A tyrosine in a loop between helices stands out on this face of an XRE family transcriptional regulator from Campylobacterota. Nearby, a helical stretch presents an aspartate, a histidine, another tyrosine, a glutamine and a lysine. A nanobody was varied against this surface, with each candidate compared with the best design so far, called the parent. Everything said here about structures and binding comes from computational prediction, not measurement.

Target sequence: MPSKYTDDSLEEFHRRIGLNVKLAREQKGITQLELSNMLGYKSVSVVSKAELCIERKYFGIDHLYQIAKVLDIDICDLIRTD

Starting nanobody: QVQLVESGGGLVQAGGSLRLSCAASRSDFIMYPVGWYRQAPGKQRELVADIVGVGVTSYADSVKGRFTIARDNAKNTAYLQMNSLKPEDTAVYYCNANLDEWGTLRLWGQGTQVTVSS

Residues are numbered sequentially along each chain, without an antibody numbering scheme. At the start, the nanobody's CDR1 lay against target Y41, K42 and Q66. CDR2 stretched from target M38 to Y65, K69 and V70, while CDR3 met target Y41, D62 and H63 and set a tryptophan beside V46 and A50.

The first candidate combined Y32E in CDR1 with G103R in CDR3 and was computed to be unfavorable. Binder Y32 had rested on target Y41, and G103 had grazed target D62. Arginine might seem a natural partner for that aspartate, but the model found no reliable pose for the candidate.

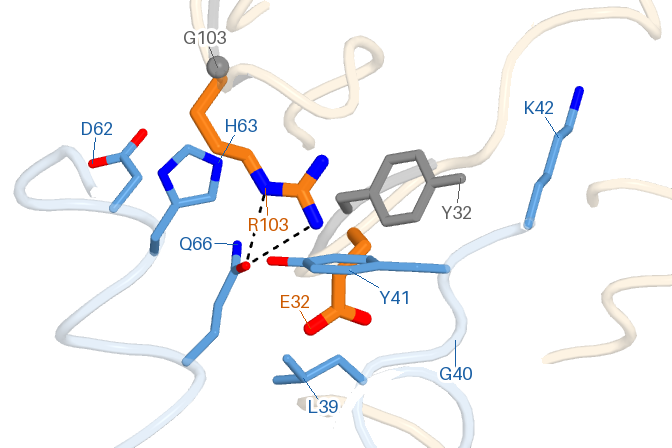
Y32E and G103R near target Y41 and D62, with old side chains gray, new ones orange and target residues blue. The close-ups each come from a single predicted structure, whose polar contacts are dashed; some don't hold up in repeat predictions, and the text doesn't count them.

D28Y with Y32H, both in CDR1, was computed to be neutral, so the parent stayed. Y28 found no lasting partner, and H32 only brushed target L39, G40 and Q66. Binder M31 took over the contact with target Y41, while F29 replaced I30 against target K42. This reshuffling may have offset the missing tyrosine.

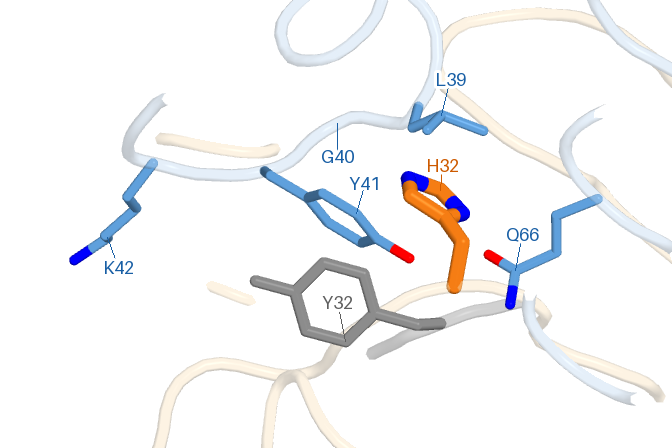
Y32H beside target L39, G40, Y41 and Q66.

Pairing Y32L with G53D in CDR2 was computed to be strongly unfavorable. No dependable pose emerged. Binder G53 had skimmed target M38, L39, G40 and V70, where a charged side chain might fit poorly, but the ring facing target Y41 was removed too.

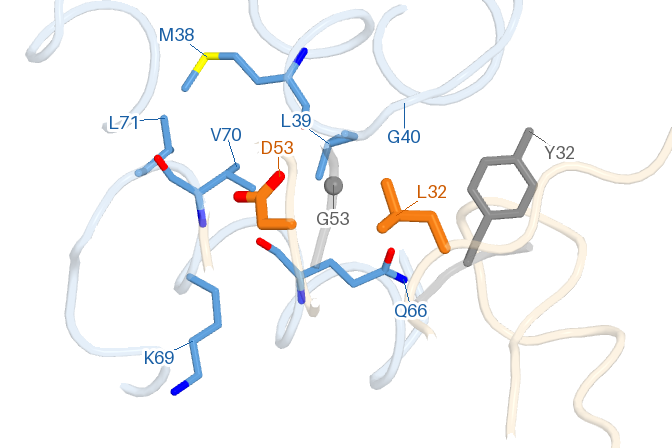
Y32L and G53D overlaid on the parent's pose, near target M38, L39, G40 and Q66.

The computed effect of I30L with G53Q was also strongly unfavorable, again without a settled pose. Binder I30 had leaned on target K42. Since leucine is a mild replacement for isoleucine, suspicion falls on the glycine, though neither substitution was tested alone.

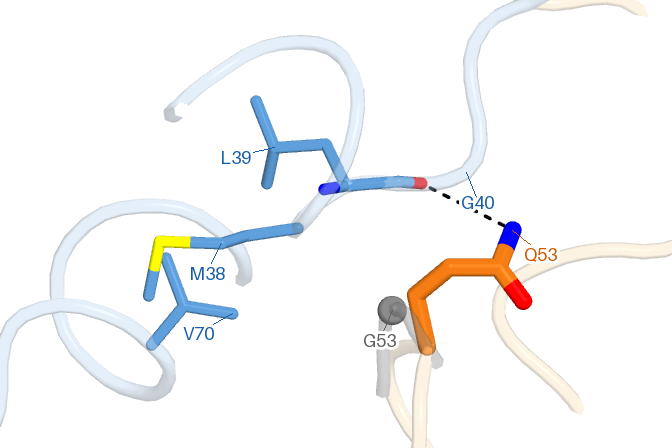
G53Q beside target M38, L39, G40 and V70.

V54Q and S58T, both in CDR2, were computed to be favorable and entered the parent. Q54 kept valine's packing and backbone hydrogen bond with target M38, and its amide reached the backbone of target N37. T58 hydrogen-bonded to target K69, whereas serine had lacked a consistent partner. Binder R106 also formed a salt bridge with target D62. Any of these polar links could have helped.

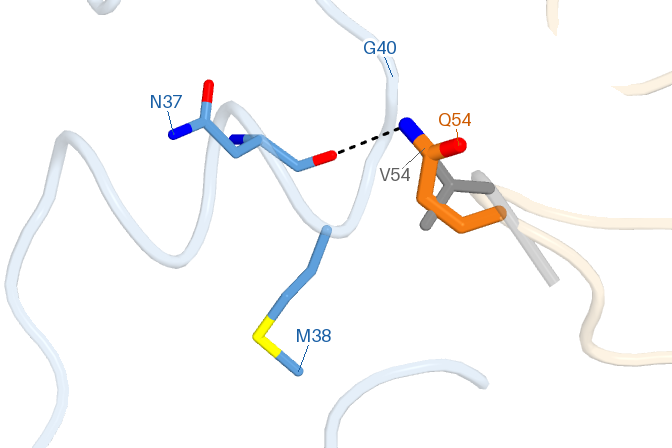
V54Q beside target N37, M38 and G40.

Next came D50N and T58E in CDR2, computed to be unfavorable. N50 still hydrogen-bonded to target Y65 but no longer packed against it. E58 formed a salt bridge with target K69 and a hydrogen bond to Y65. The contacts leave the result largely unexplained, and they show that a new salt bridge does not guarantee a better design.

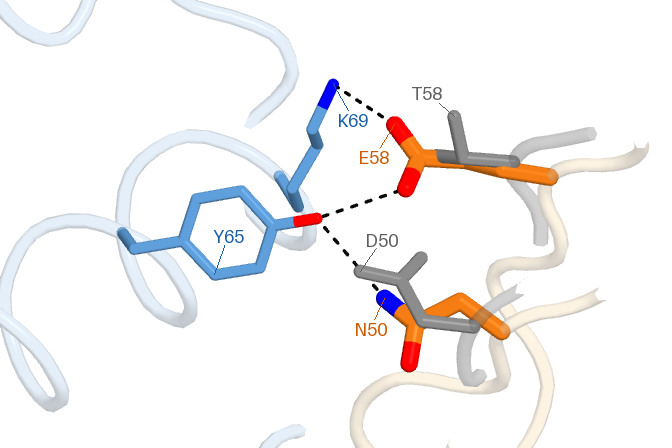
T58E and D50N facing target Y65 and K69.

On its own, P33L in CDR1 was computed to be favorable, and it was carried forward. Proline had touched only target Q66, while leucine spanned D62, Y65 and Q66. The longer nonpolar side chain probably covered this part of the helix more fully.

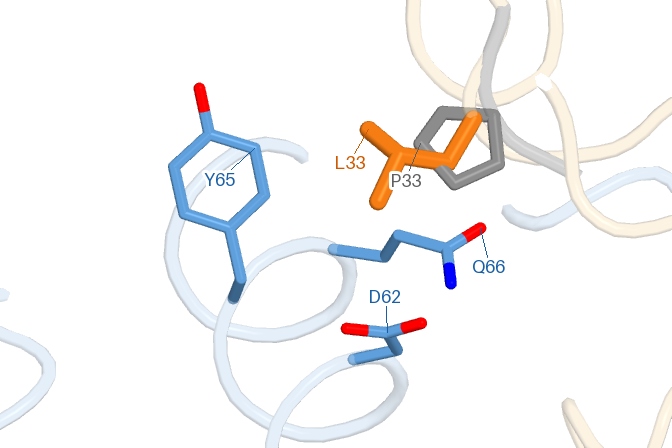
P33L facing target D62, Y65 and Q66.

Tested alone, Y32E was computed to be unfavorable. Glutamate still lay against target Y41, but binder Q54 lost its hydrogen bonds to target N37 and M38, and R106 lost its salt bridge. Replacing a ring with a flexible acid seems to have disturbed the seating of the other loops.

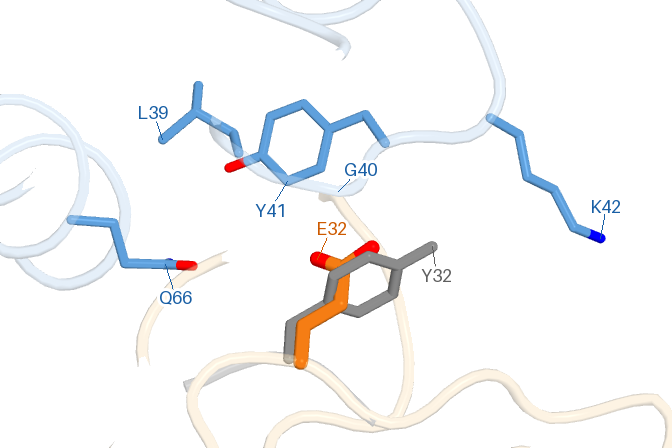
Y32E beside target G40, Y41 and K42.

For G53A with N98T in CDR3, the computed outcome was strongly unfavorable. T98 lacked asparagine's hydrogen bond to target D62. A53 no longer brushed target M38, and neighboring binder Q54 lost its backbone bond to that residue, suggesting that even a methyl group may displace CDR2. New contacts, including a salt bridge from binder D50 to target K69, did not compensate.

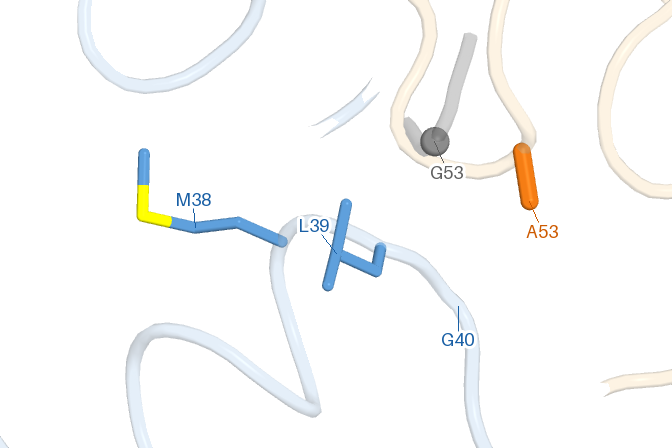
G53A beside target M38, L39 and G40.

L33V with G103A was computed to be unfavorable. The shorter valine retained target Q66 but fell short of D62 and Y65, undoing the reach that leucine had added. A103 did settle against target D62, apparently without making up the difference.

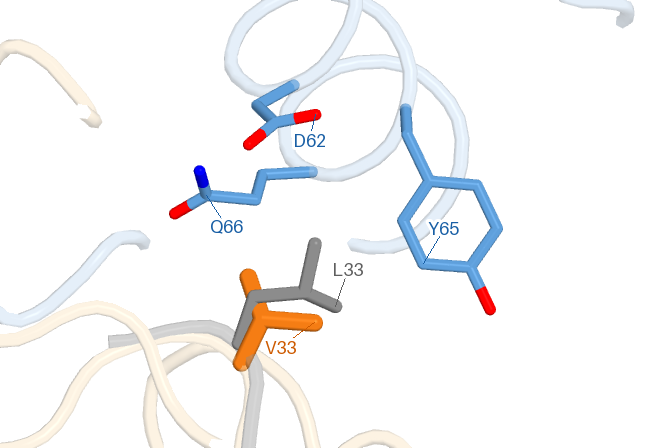
L33V facing target D62, Y65 and Q66.

A candidate carrying V52D in CDR2 and G103Y was computed to be strongly unfavorable, and its pose was uncertain. Binder V52 had nestled against target Q66 and K69. Burying a carboxylate there could be costly even beside a lysine, although the large ring near target H63 may also have mattered.

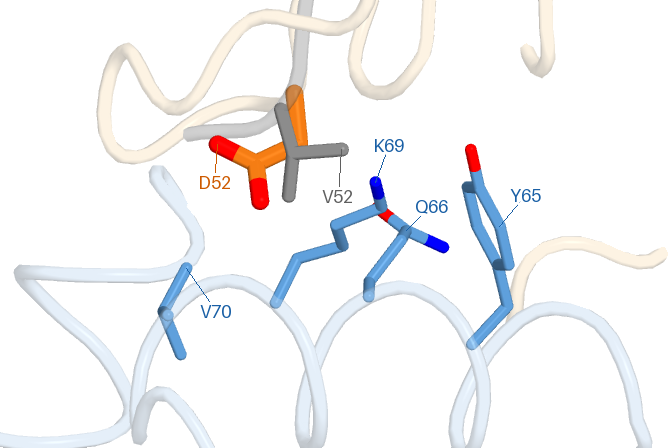
V52D overlaid on the parent's pose, near target Y65, Q66, K69 and V70.

V52L alone was computed to be strongly unfavorable. Leucine touched target Q66 and K69 just as valine had, and the only recognizable loss was binder D50's packing on target Y65. That hardly explains so large an effect, but the position may need valine's compact shape as well as its nonpolar character.

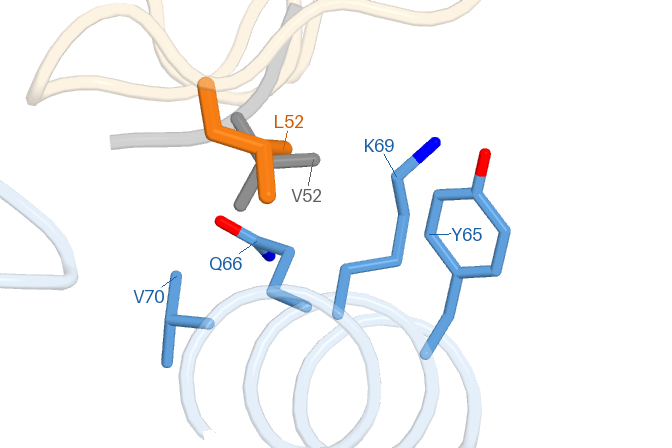
V52L against target Q66 and K69.

Together, L33A and D50E were computed to be strongly unfavorable. Alanine reached only target Q66, while E50 preserved aspartate's contacts with target Y65. Farther away, binder E101 lost its bond to the backbone of target K42, and R106 parted from target D62. Shortening position 33 is a plausible cause, though the longer acid may have contributed.

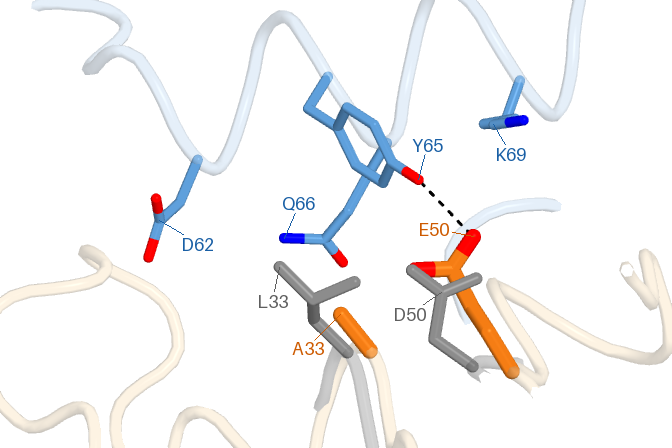
L33A and D50E near target D62, Y65, Q66 and K69.

Y32I with G53D gave a strongly unfavorable computed result. Isoleucine maintained contact with target Y41, but D53 only grazed target M38. On either side of it, binder V52 shifted from target K69 toward L39 and Q54 lost its bond to target N37, as though CDR2 had moved to accommodate the aspartate.

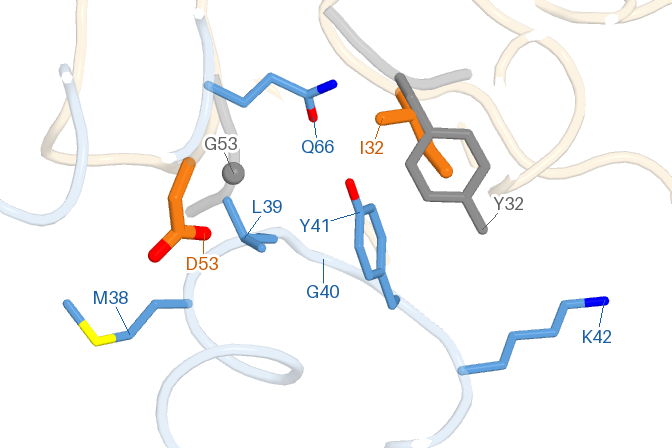
Y32I and G53D along target M38, L39, G40 and Y41.

The pair Q54G and G103N was computed to be favorable and joined the parent. G54 gave up the bond to target N37 but kept the backbone bond to M38, which needs no side chain. N103 lay against target D62 and hydrogen-bonded to H63, which glycine had merely brushed. Binder V52 gained target L39 and V70, and Y32 gained target G40, although L33 left target D62. A closer CDR2 fit, the new amide or both could account for the gain.

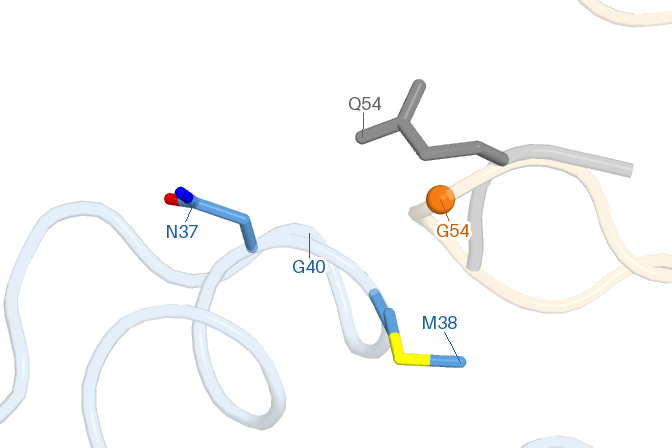
Q54G beside target N37, M38 and G40.

G53D with G54L was computed to be strongly unfavorable. D53 pressed on target G40 and L54 on target M38, but the backbone hydrogen bond to M38 disappeared, as did binder E101's backbone bond to target Y41. The added side chains probably kept the main chains from pairing.

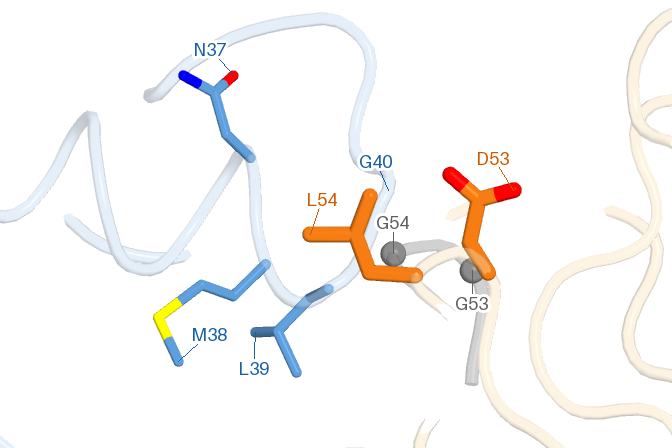
G54L and G53D along target N37, M38, L39 and G40.

Combining L33V and D50V was computed to be strongly unfavorable. Both substitutions withdrew from target Y65: V33 touched only target Q66, and V50 had no polar group to replace aspartate's hydrogen bond. Binder V52 and E101 also lost contacts with target L39 and Y41, respectively, suggesting a wider loosening.

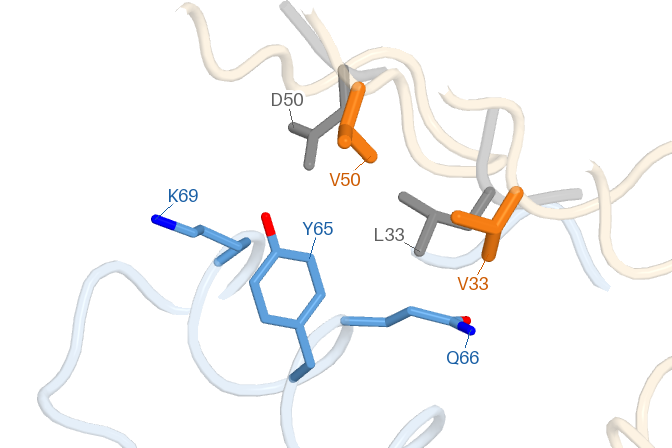
L33V and D50V facing target Y65, Q66 and K69.

For Y32W with N103F, the computed effect was unfavorable. Tryptophan matched tyrosine's contacts with target G40 and Y41. Phenylalanine spread across target Y41, D62, H63 and Q66 but could not make asparagine's hydrogen bond. Binder N98 gained a bond to target Q66, while E101 lost those to target K42 and H63. Extra bulk may have come at the expense of polar fit.

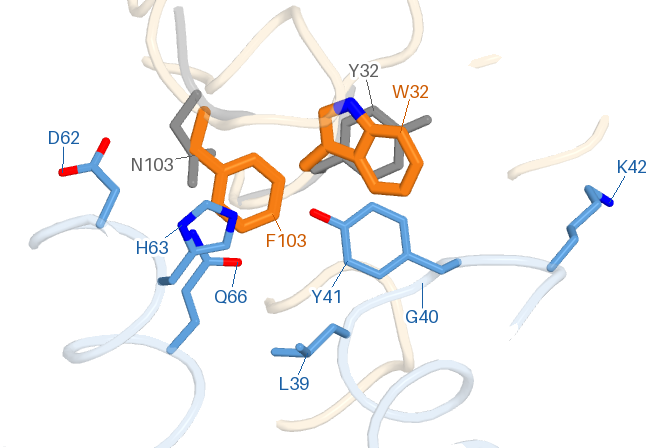
N103F and Y32W among target Y41, D62, H63 and Q66.

E101D and W102F in CDR3 were computed to be strongly unfavorable. The shorter D101 still touched target Y41 and V46 but lost its hydrogen bonds with Y41 and K42. F102 retained only target V46, whereas tryptophan had also covered A50, K57 and H63. Both substitutions preserved the chemical class, so reduced reach is the likely problem.

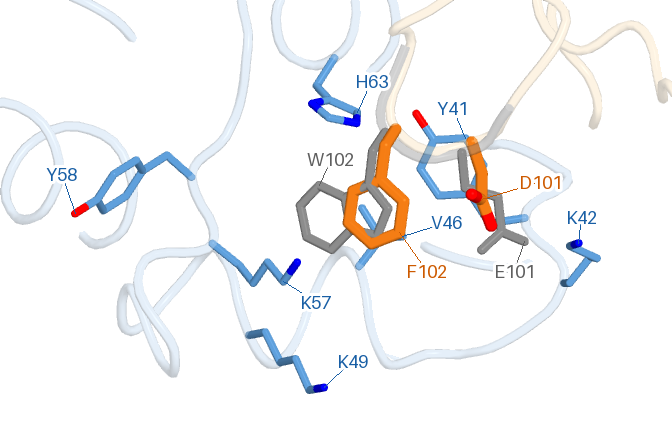
E101D and W102F near target Y41, K42, V46, K57 and H63.

The best design overall was the parent formed by Q54G and G103N, which differed from the start by P33L, V54G, S58T and G103N. It was computed to be far more favorable than the starting nanobody, with a confidently predicted interface.

Final nanobody: QVQLVESGGGLVQAGGSLRLSCAASRSDFIMYLVGWYRQAPGKQRELVADIVGGGVTTYADSVKGRFTIARDNAKNTAYLQMNSLKPEDTAVYYCNANLDEWNTLRLWGQGTQVTVSS

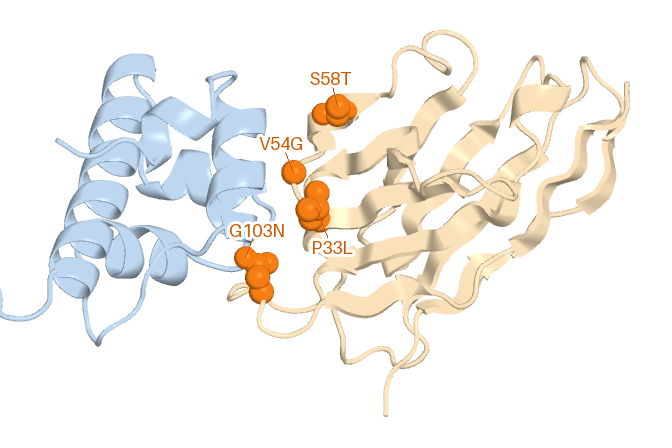
The final complex, with the target pale blue, the binder pale orange and side chains that differ from the start as orange spheres.

The predictions favor a binder that covers the target's helix closely while pairing with the backbone around its tyrosine loop. Against target Y65 and Q66, they favor leucine at binder position 33, the one improvement isolated by a single substitution. Valine at 52 suits target L39, Q66 and V70, with V56 also resting on V70. Glycine at 53 and a backbone at 54 able to bond to target M38 complete that edge, and tyrosine at 32 covers target G40 and Y41.

Among the polar contacts, the favored binder residues are D50 for target Y65, T58 for target K69, N98 for target D62 and N103 for target H63. Binder E101 and W102 supply the reach to target Y41, K42, V46, A50 and K57.

The predictions argue against an acid at binder position 32 and against leucine at 52. With less certainty, because the substitutions came in pairs, they also discourage any side chain at 53, shorter residues at 33, 101 or 102, replacement of D50, and bulky groups at 103.